Mutating an antibody against a Ruminococcus EndoU domain

The target is a bacterial EndoU nuclease domain-containing protein from Ruminococcus, possibly just one domain of it.

Target sequence: MFVEKHRVEELDEPVDVYNFHVEDYHTYFVGESAVWVHNSECKVSTSRRDHILEGEGPNDPGHGPNRGFGNSAFPDTWTDDYAIKAVEDVANSPNSTWRQSTGPGGGRNAPVTIGGPDANAPLTTRNGRPVRFIVEGRNHGLDVRVIVEPGGEGIVTGFPINR

Starting antibody Fv: VH: QVQLQESGPGLVKPSETLSLTCSVSGASVSSGSGIWIRQPAGKGLEWIGRFLNPDYIAYNPSLRSRVTMSVDTSKNQFSLKLTSVTAADTAVYYCARTKGIGILGNGLAYWGQGTLVTVSS VL: DIQMTQSPATLSASVGDRVSITCRASQSIYSQLAWYQQKPGKAPKLLIYKASSLQSGVPSRFSGSGSGSEFTLTISSLQPDDFAIYYCQQGKTDHLTFGQGTKVEIK

Predicted starting complex, target first:
């Protein structure tokens, strides 16, 4: 997924922001620091939609409503589109928490930030793979976890975690 | 117990805006979804748009450029505006509602009686 | 978009007959299907939701079956009140799509 710069978040203190347009990435390194530019229109791709809703097989079930996936799925009273919108809303919310999951500095002890990845987090691993972030927020009475690759596809998957 | 009623002008001139309101009684407008559907004479049913909650509104893509829906919680109403109408927009317009909040897949349990809107000079 | 195709378009039957109407979806909608009855000059009335669940107040002679992409509405013993147009509707996606309708009329 290619993302254009569409959103600038103000910080609690002044920071010089370099005015770049990066068509293919959510973030960009400027000088010695990464500057996060969050696109508020990040969408779930068609292939990731199918992955979220249908899963990949018996041992990797999906999260779509009305498919019998149980508590790992969005409520059976929801449409597919509403479930996907909830995933997108959490990924795009300025109130969602972010923690780096993969790559250098990732894991359960990585810093938790609000509304975007830690400014010091890498976008790719040393092997060139996109770094993944765990993004969590509350949407329509559910806690939702979304996996996001800012240097890659954007939204990878999403599912409820407190049904 | 839950009742819906459409209101608005029955005649609209071409190129003008069609405006309709659905009044909800027996439940809060914010406690469920609201849907607009139309039916031209002798034809099938066409979904126009819906809200699931005040912050989530979805529209029929074929009408998206001309349609707006809104919710007025203080009056317990939701509304439809369709701009730049033509004779093809002549139809009976229904408002409808599902049983529960955020529920779209369980069918439309509550319907208004329908209001005919004619687009004519 | 998920297209819904009903058959037959018109069905002529007598009181007491068992009748069935078929609805096919262009992709799996699992069980996210509703059936409606509409009489002239009236709003549609919900009969069946989630493919097979009977709406409160609907006579038990109405039943729904099927899942995936093929669904059937059955009226076990047709009554005079049942001559109407029947529609199916998918609820899997936000874009609620309806079948084109099946008219059940007196033979």
């Amino acid at each position: 997924m290619f993302v254009e710069k569409h959103r600038v978040e103000e910080l609690d203190e002044p920071v010089d922001v370099y005015n770049f347009h990066v068509e293919d990435y959510h973030t960009y390194f400027v000088g010695e620091s990464a500057v996060w530019v969050h696109n508020s229109e990040c969408k779930v791709s068609t292939s990731r939609r199918d992955h979220i809703l249908e899963g990949e097989g018996p041992n990797d079930p999906g999260h779509g409503p009305n498919r019998g996936f149980g508590n790992s799925a969005f409520p059976d009273t929801w449409t597919d589109d509403y479930a996907i919108k909830a995933v997108e809303d959490v990924a795009n919310s300025p109130n969602s928490t972010w923690r780096q999951s993969t790559g250098p500095g990732g894991g359960r002890n990585a810093p938790v930030t609000i509304g975007g990845p830690d400014a010091n987090a890498p976008l790719t691993t040393r092997n060139g793979r996109p770094v993944r972030f765990i993004v969590e927020g509350r949407n329509h009475g559910l806690d939702v976890r979304v996996i996001v690759e800012p240097g890659g596809e954007g939204i990878v998957t999403g599912f409820p975690i407190n049904r | 117990q839950v009742q819906l009623q459409e209101s608005g002008p029955g005649l609209v001139k071409p190129s003008e805006t069609l405006s309709l309101t659905c009044s909800v009684s027996g439940a809060s407008v914010s406690s469920g979804s609201g849907i607009w559907i139309r039916q031209p004479a002798g034809k099938g049913l066409e979904w126009i748009g819906r809200f699931l909650n005040p912050d989530y509104i979805a529209y029929n893509p074929s009408l998206r450029s001309r349609v707006t829906m809104s919710v007025d919680t203080s009056k317990n109403q939701f509304s439809l505006k369709l701009t730049s109408v033509t004779a093809a927009d002549t139809a009976v317009y229904y408002c409808a509602r599902t049983k529960g909040i955020g529920i779209l897949g369980n069918g439309l349990a509550y319907w208004g009686q329908g209001t005919l809107v004619t687009v004519s000079s | 978009d998920i297209q819904m195709t009903q058959s037959p378009a018109t069905l002529s039957a007598s009181v007491g007959d068992r009748v069935s109407i078929t609805c096919r979806a262009s992709q799996s909608i699992y069980s996210q299907l509703a059936w409606y009855q509409q009489k002239p000059g009236k709003a549609p009335k919900l009969l069946i939701y989630k493919a097979s669940s009977l709406q409160s107040g609907v006579p038990s002679r109405f039943s729904g079956s099927g899942s995936g992409s093929e669904f059937t509405l059955t009226i076990s013993s047709l009554q005079p009140d049942d001559f109407a147009i029947y529609y199916c509707q998918q609820g899997k996606t936000d874009h609620l799509t309806f079948g084109q309708g099946t008219k059940v009329e007196i033979k």

The site combines helical residues (Glu54, Asp80, Asp81, Tyr82, Lys85) with loop residues (Asn66, Arg67, Asp76, Thr77, Trp78, Thr79, His140). Target residues have no prefix, while H: and L: mark the antibody's heavy and light chains, each numbered sequentially. Every structure and effect here is computed rather than measured. Each round mutates the parent, meaning the best design so far.

Round 1. Q: Is L:Ser31 to Asn expected to enhance or reduce affinity? A: It is expected to reduce it, and the parent stays. This CDR-L1 serine has no stable target contact, and the variant cannot be placed confidently, so the contacts offer no explanation.

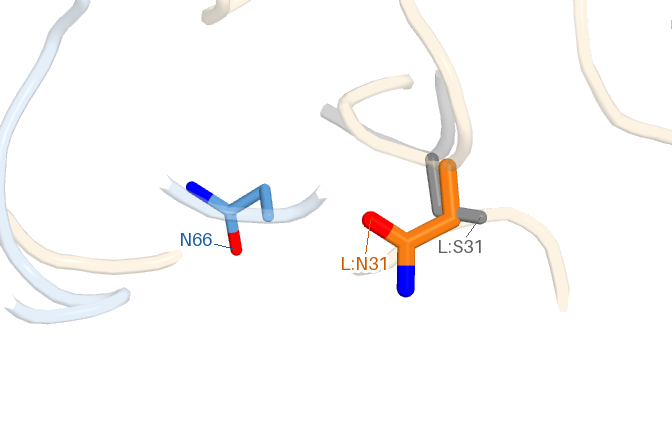
L:Ser31 to Asn near Asn66, with the old side chain gray, the new one orange and the target blue. Each close-up shows one of several predicted models, with close polar atoms joined by dashes; the description keeps to bonds found in a majority of the models.

Round 2. Q: How does the H:Tyr56 to Phe variant bind compared with the parent? A: More weakly, by prediction, so it is dropped. The CDR-H2 tyrosine rests against Tyr82 and Lys85, whereas the variant's pose is uncertain. Phenylalanine keeps the ring, which suggests that the hydroxyl matters too.

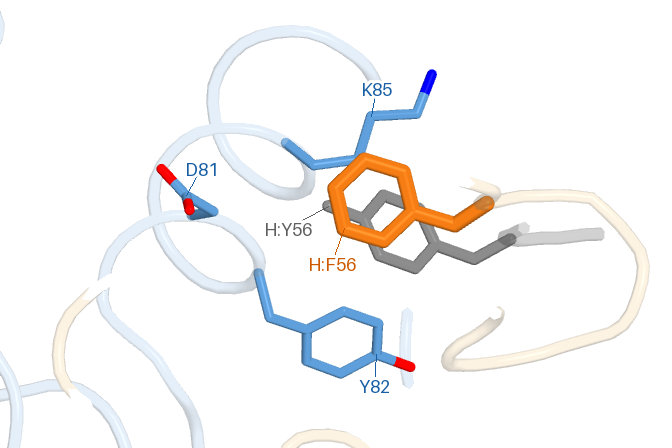
H:Tyr56 to Phe with Asp81, Tyr82 and Lys85.

Round 3. Q: Imagine changing only L:Leu96 to Gln. How would affinity compare? A: Predicted affinity is higher, and this becomes the parent. The CDR-L3 leucine makes no lasting contact, while glutamine grazes Thr79. A polar amide may suit that threonine's surroundings, though so light a touch is thin evidence.

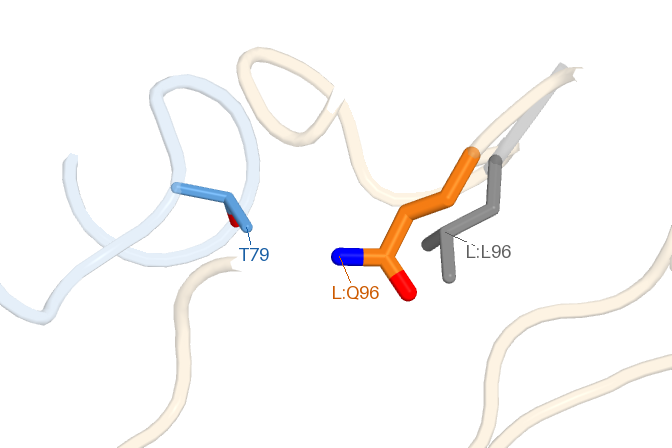
L:Leu96 to Gln with Thr79.

Round 4. Q: Should L:Tyr30 to Asp raise or lower affinity? A: It is expected to lower it sharply, and is discarded. In CDR-L1, tyrosine hydrogen-bonds to Glu54 and Arg67 and lies against the arginine. No reliable pose emerges with aspartate, which probably lacks the ring's packing surface and may repel Glu54.

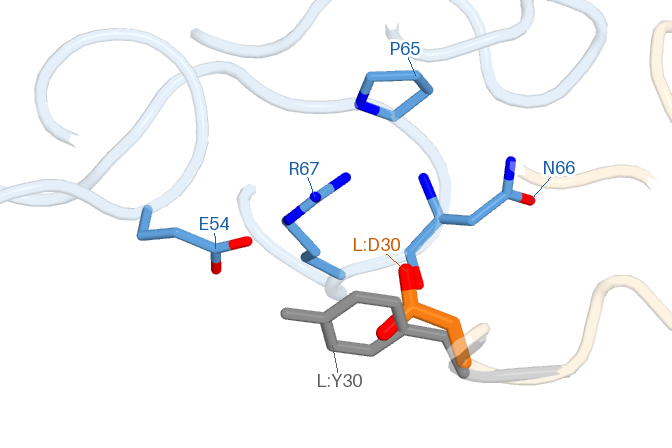
L:Tyr30 to Asp, overlaid on the parent's pose, with Glu54, Asn66 and Arg67.

Round 5. Q: How does a variant with H:Leu104 to Phe and L:Asp94 to Glu bind? A: Far more weakly in the model, so neither is kept. In the parent, H:Leu104 of CDR-H3 contacts Tyr82 and shares a backbone hydrogen bond with Thr77. L:Asp94 of CDR-L3 hydrogen-bonds to Thr79 and Asp81, despite matching the latter's charge. The variant's placement is uncertain, and either larger side chain could be responsible.

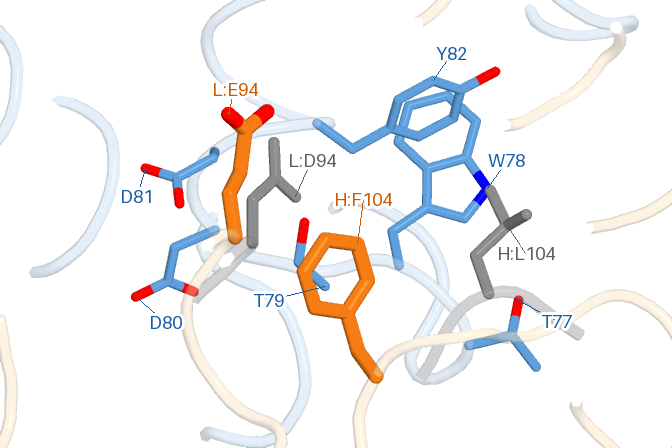
H:Leu104 to Phe and L:Asp94 to Glu, overlaid on the parent's pose, with Thr77, Thr79, Asp81 and Tyr82.

Round 6. Q: Suppose the only difference is H:Ile103 to Asp. What happens to affinity? A: It is predicted to rise, giving a new parent. Isoleucine only brushes Thr77, but aspartate settles against it with a backbone-to-backbone hydrogen bond, so the benefit may lie in how CDR-H3 sits. Elsewhere, L:Gln32 gains a hydrogen bond to Asn66 and L:Lys92 loses its salt bridge to Asp80.

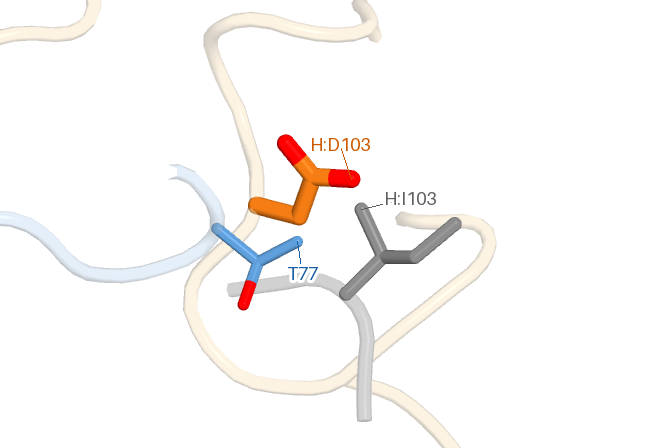
H:Ile103 to Asp with Thr77.

Round 7. Q: Is H:Gly102 to Phe expected to enhance or reduce affinity? A: Neither, and the parent stays. This CDR-H3 glycine skims Thr77 and Trp78. Phenylalanine meets Trp78 and His140, and its backbone hydrogen-bonds to Thr77. The ring appears to fit, but extra contacts need not bring a net gain.

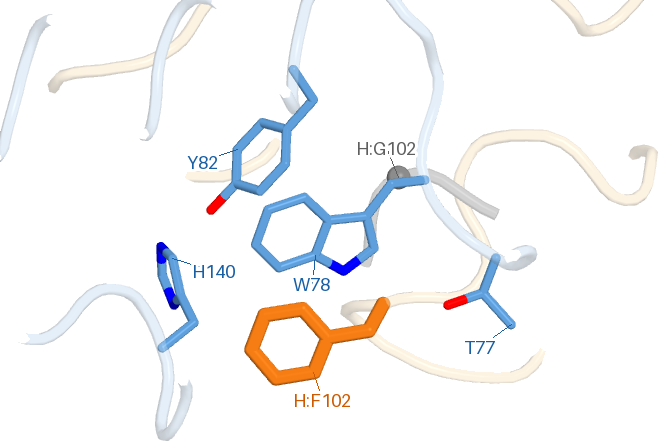
H:Gly102 to Phe, with the parent overlaid on the new pose, beside Thr77, Trp78 and His140.

Round 8. Q: How does the H:Tyr56 to Glu variant compare with the parent in binding? A: It is predicted to bind much more weakly and is set aside. Glutamate might seem a partner for Lys85, but the model finds no dependable pose. Charge apparently cannot replace tyrosine's fit against Tyr82 and Lys85.

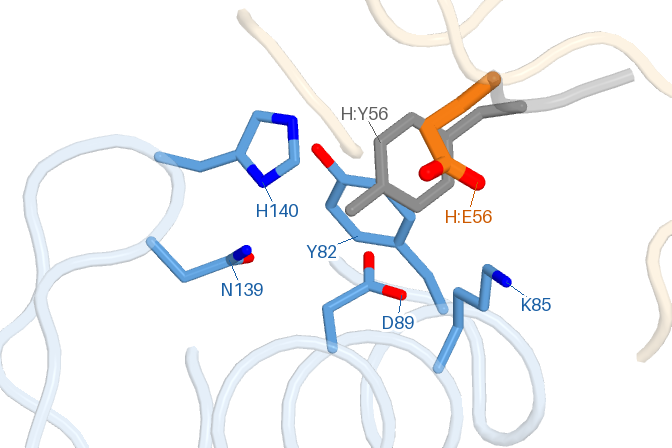
H:Tyr56 to Glu with Tyr82 and Lys85.

Round 9. Q: Imagine combining H:Asn106 to Phe, H:Leu108 to Phe and L:Ser31 to Asn. How would affinity compare? A: Computed affinity is lower, so none is kept. None of the original residues holds a steady contact. In CDR-H3, H:Phe106 now leans on Thr77 while H:Phe108 stays unengaged. L:Asn31 grazes Asn66, and the L:Lys92 salt bridge returns. L:Asn31 is a suspect after round 1, but the effects cannot be separated.

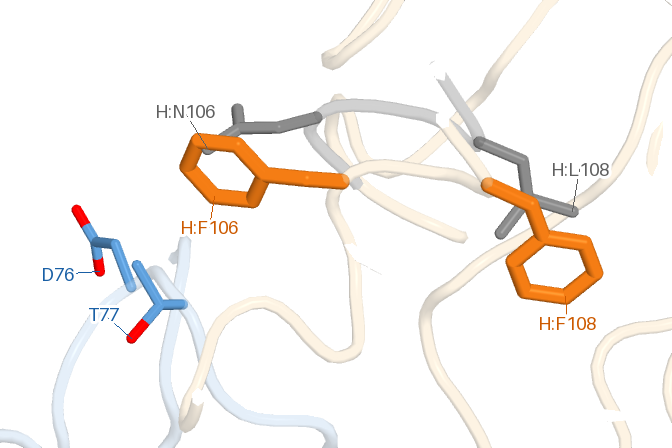
H:Asn106 to Phe and H:Leu108 to Phe with Asp76 and Thr77.

Round 10. Q: Should L:Tyr30 to Glu strengthen or weaken binding? A: It is expected to weaken it greatly, and the parent stands. Tyrosine here lies against Asn66 and Arg67 and hydrogen-bonds to Glu54 and Arg67. Glutamate reaches farther than aspartate yet also leaves the pose unresolved, suggesting that an acid is a poor substitute at either length.

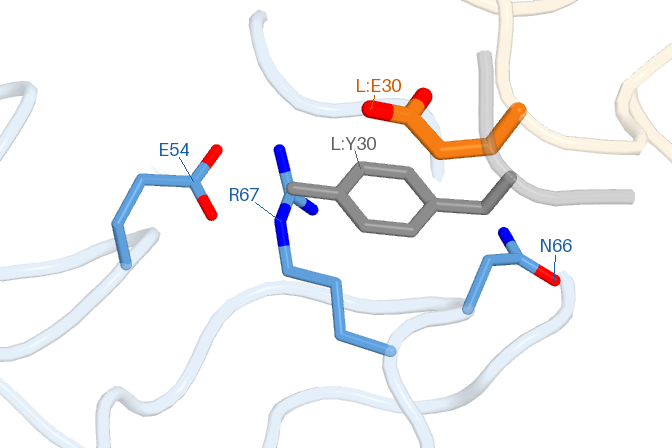
L:Tyr30 to Glu with Glu54, Asn66 and Arg67.

Round 11. Q: How does a variant with H:Tyr56 to Gln, L:Lys50 to Ser and L:Thr93 to Tyr bind? A: Far more weakly, by prediction, and it is dropped. In the parent, L:Lys50 of CDR-L2 lightly touches Asn66 and Asp76, as L:Thr93 of CDR-L3 does Thr79 and Asp81. The variant has no trustworthy pose. Losing H:Tyr56 and its packing is a plausible cause, though not an isolated one.

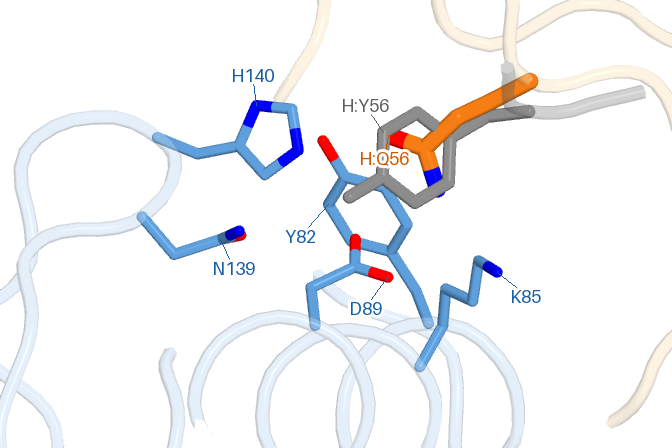
H:Tyr56 to Gln, overlaid on the parent's pose, with Tyr82 and Lys85.

Round 12. Q: Picture H:Lys99 to Leu, L:Gly91 to Tyr and L:Thr93 to Asn together. Where would affinity stand? A: Far lower in the model, so the parent remains. H:99 in CDR-H3 has no stable contact either way, and L:91 in CDR-L3 still just grazes Thr79. L:Asn93 hydrogen-bonds to Arg49 and presses on Asp81, and L:Lys92 regains its salt bridge. These added contacts do not explain the loss.

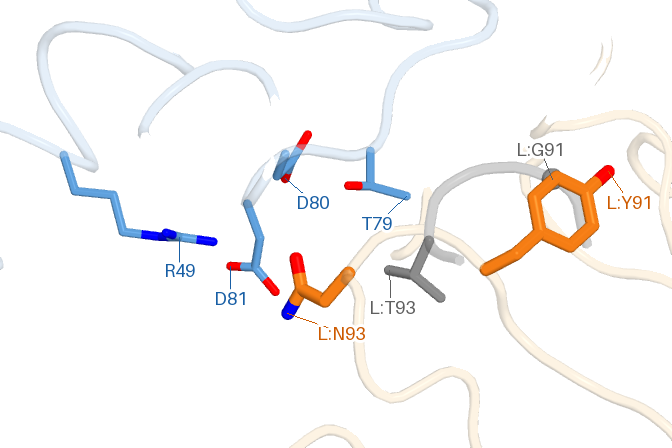
L:Thr93 to Asn and L:Gly91 to Tyr with Arg49, Thr79 and Asp81.

Round 13. Q: Are L:Tyr30 to Asp, L:Gly91 to Tyr and L:Lys92 to Pro together expected to enhance or reduce affinity? A: They are expected to reduce it severely and are discarded. The pose is uncertain, and L:Asp30 was already costly alone. In the parent, L:Lys92 of CDR-L3 lies against Asp80 with a backbone hydrogen bond, which proline could disturb because it is rigid and lacks an amide hydrogen.

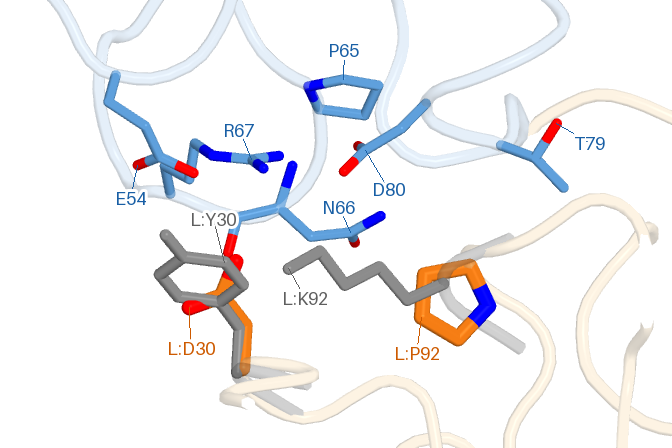
L:Lys92 to Pro and L:Tyr30 to Asp, overlaid on the parent's pose, with Glu54, Arg67 and Asp80.

Round 14. Q: How does the variant with only L:Thr93 to Tyr bind? A: It is modelled as binding far more weakly, and is not kept. Threonine's light touch on Thr79 and Asp81 gives way to a ring against Asp80 and Asp81. All three variants replacing this threonine fare badly, so its compact, branched shape may help CDR-L3 fit.

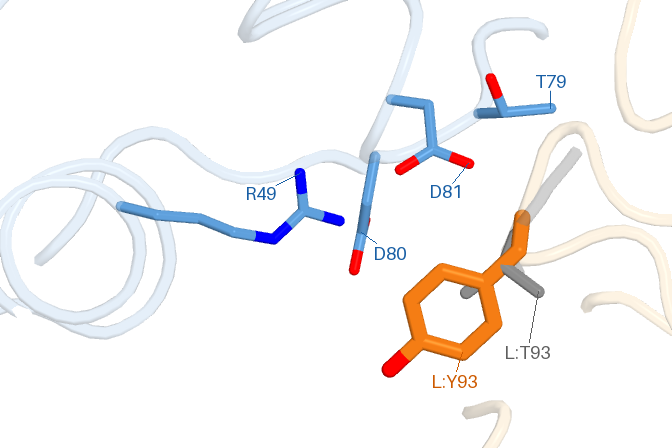
L:Thr93 to Tyr with Thr79, Asp80 and Asp81.

Round 15. Q: Imagine pairing H:Gly102 to Phe with L:Ser53 to Thr. How would affinity compare? A: Predicted affinity is higher, and both carry forward. H:Phe102 again hydrogen-bonds to Thr77 through its backbone, and its ring meets Trp78, Tyr82 and His140. Since it was neutral alone, L:Thr53 seems to contribute, perhaps indirectly, as neither residue at this CDR-L2 position steadily contacts the target.

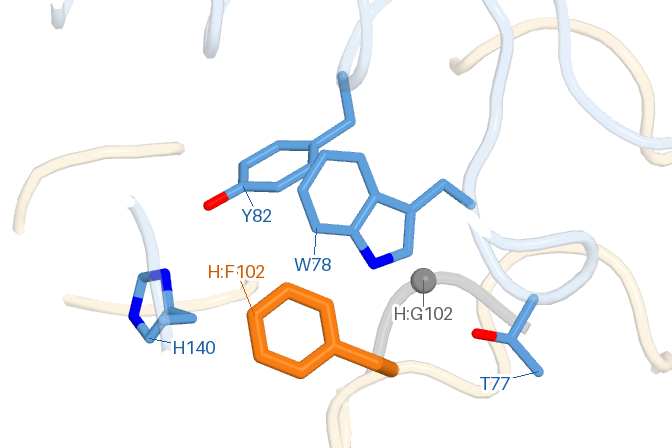
H:Gly102 to Phe with Thr77, Trp78, Tyr82 and His140.

Round 16. Q: Should H:Asn106 to Phe, L:Ser31 to Leu and L:His95 to Phe together raise or lower affinity? A: They are expected to raise it, and all are kept. H:Phe106 covers Asp76 and Thr77, where asparagine only brushed Thr77. L:Leu31 grazes Asn66, and L:95 in CDR-L3 remains unengaged. L:Gln32 gains a hydrogen bond to the Trp78 backbone, and L:Lys50 a salt bridge to Asp76. No single mutation can take credit, especially as H:Phe106 also appeared in round 9.

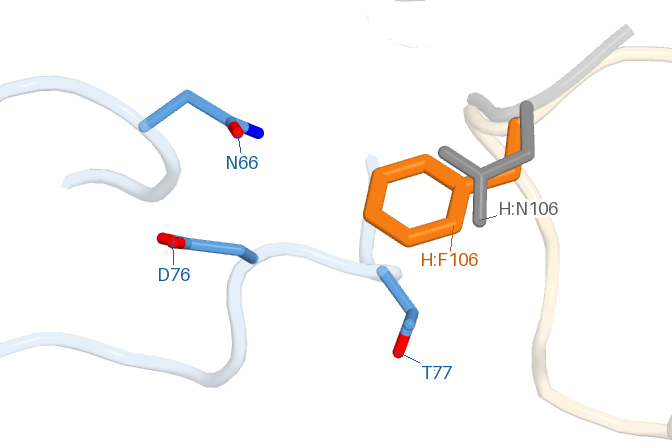
H:Asn106 to Phe with Asn66, Asp76 and Thr77.

The best design comes from round 16, with a confidently modelled interface and far better predicted binding than the start. It carries H:Phe102, H:Asp103, H:Phe106, L:Leu31, L:Thr53, L:Phe95 and L:Gln96.

Final sequence: VH: QVQLQESGPGLVKPSETLSLTCSVSGASVSSGSGIWIRQPAGKGLEWIGRFLNPDYIAYNPSLRSRVTMSVDTSKNQFSLKLTSVTAADTAVYYCARTKGIFDLGFGLAYWGQGTLVTVSS VL: DIQMTQSPATLSASVGDRVSITCRASQSIYLQLAWYQQKPGKAPKLLIYKASTLQSGVPSRFSGSGSGSEFTLTISSLQPDDFAIYYCQQGKTDFQTFGQGTKVEIK

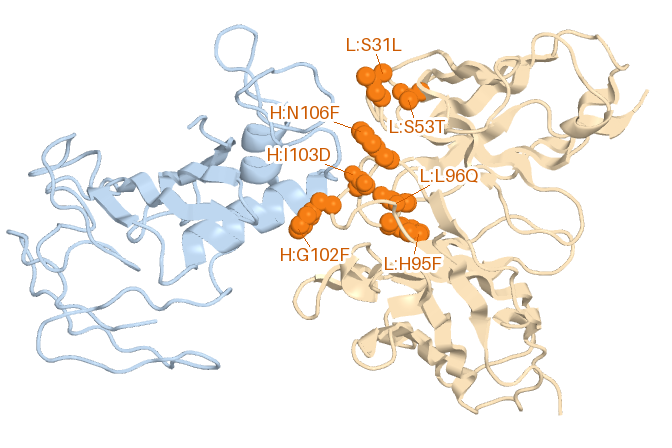
The final complex, with the target pale blue, the binder pale orange and the mutated side chains as orange spheres.

The predictions favor two tyrosine anchors: L:Tyr30 against Glu54, Asn66 and Arg67, and H:Tyr56 against Tyr82 and Lys85. They also favor a CDR-H3 that hydrogen-bonds to Thr77 through its backbone, here at H:102, H:104 and H:105, with aspartate over isoleucine at H:103. Hydrophobic side chains at H:52, H:102 and H:104 cover Tyr82, and H:Phe106 covers Asp76 and Thr77, though both new rings help only in combinations.

On the light chain, the favored contacts are largely polar: L:Gln32 with Asn66 and Trp78, L:Lys50 with Asp76, L:Lys92 with Asp80, L:Asp94 with Thr79 and Asp81, and L:Gln96 near Thr79. The predictions argue against acids at either anchor, phenylalanine at H:56, asparagine at L:31 and tyrosine at L:93, and they give no reason to trust a mutation merely because it adds contacts.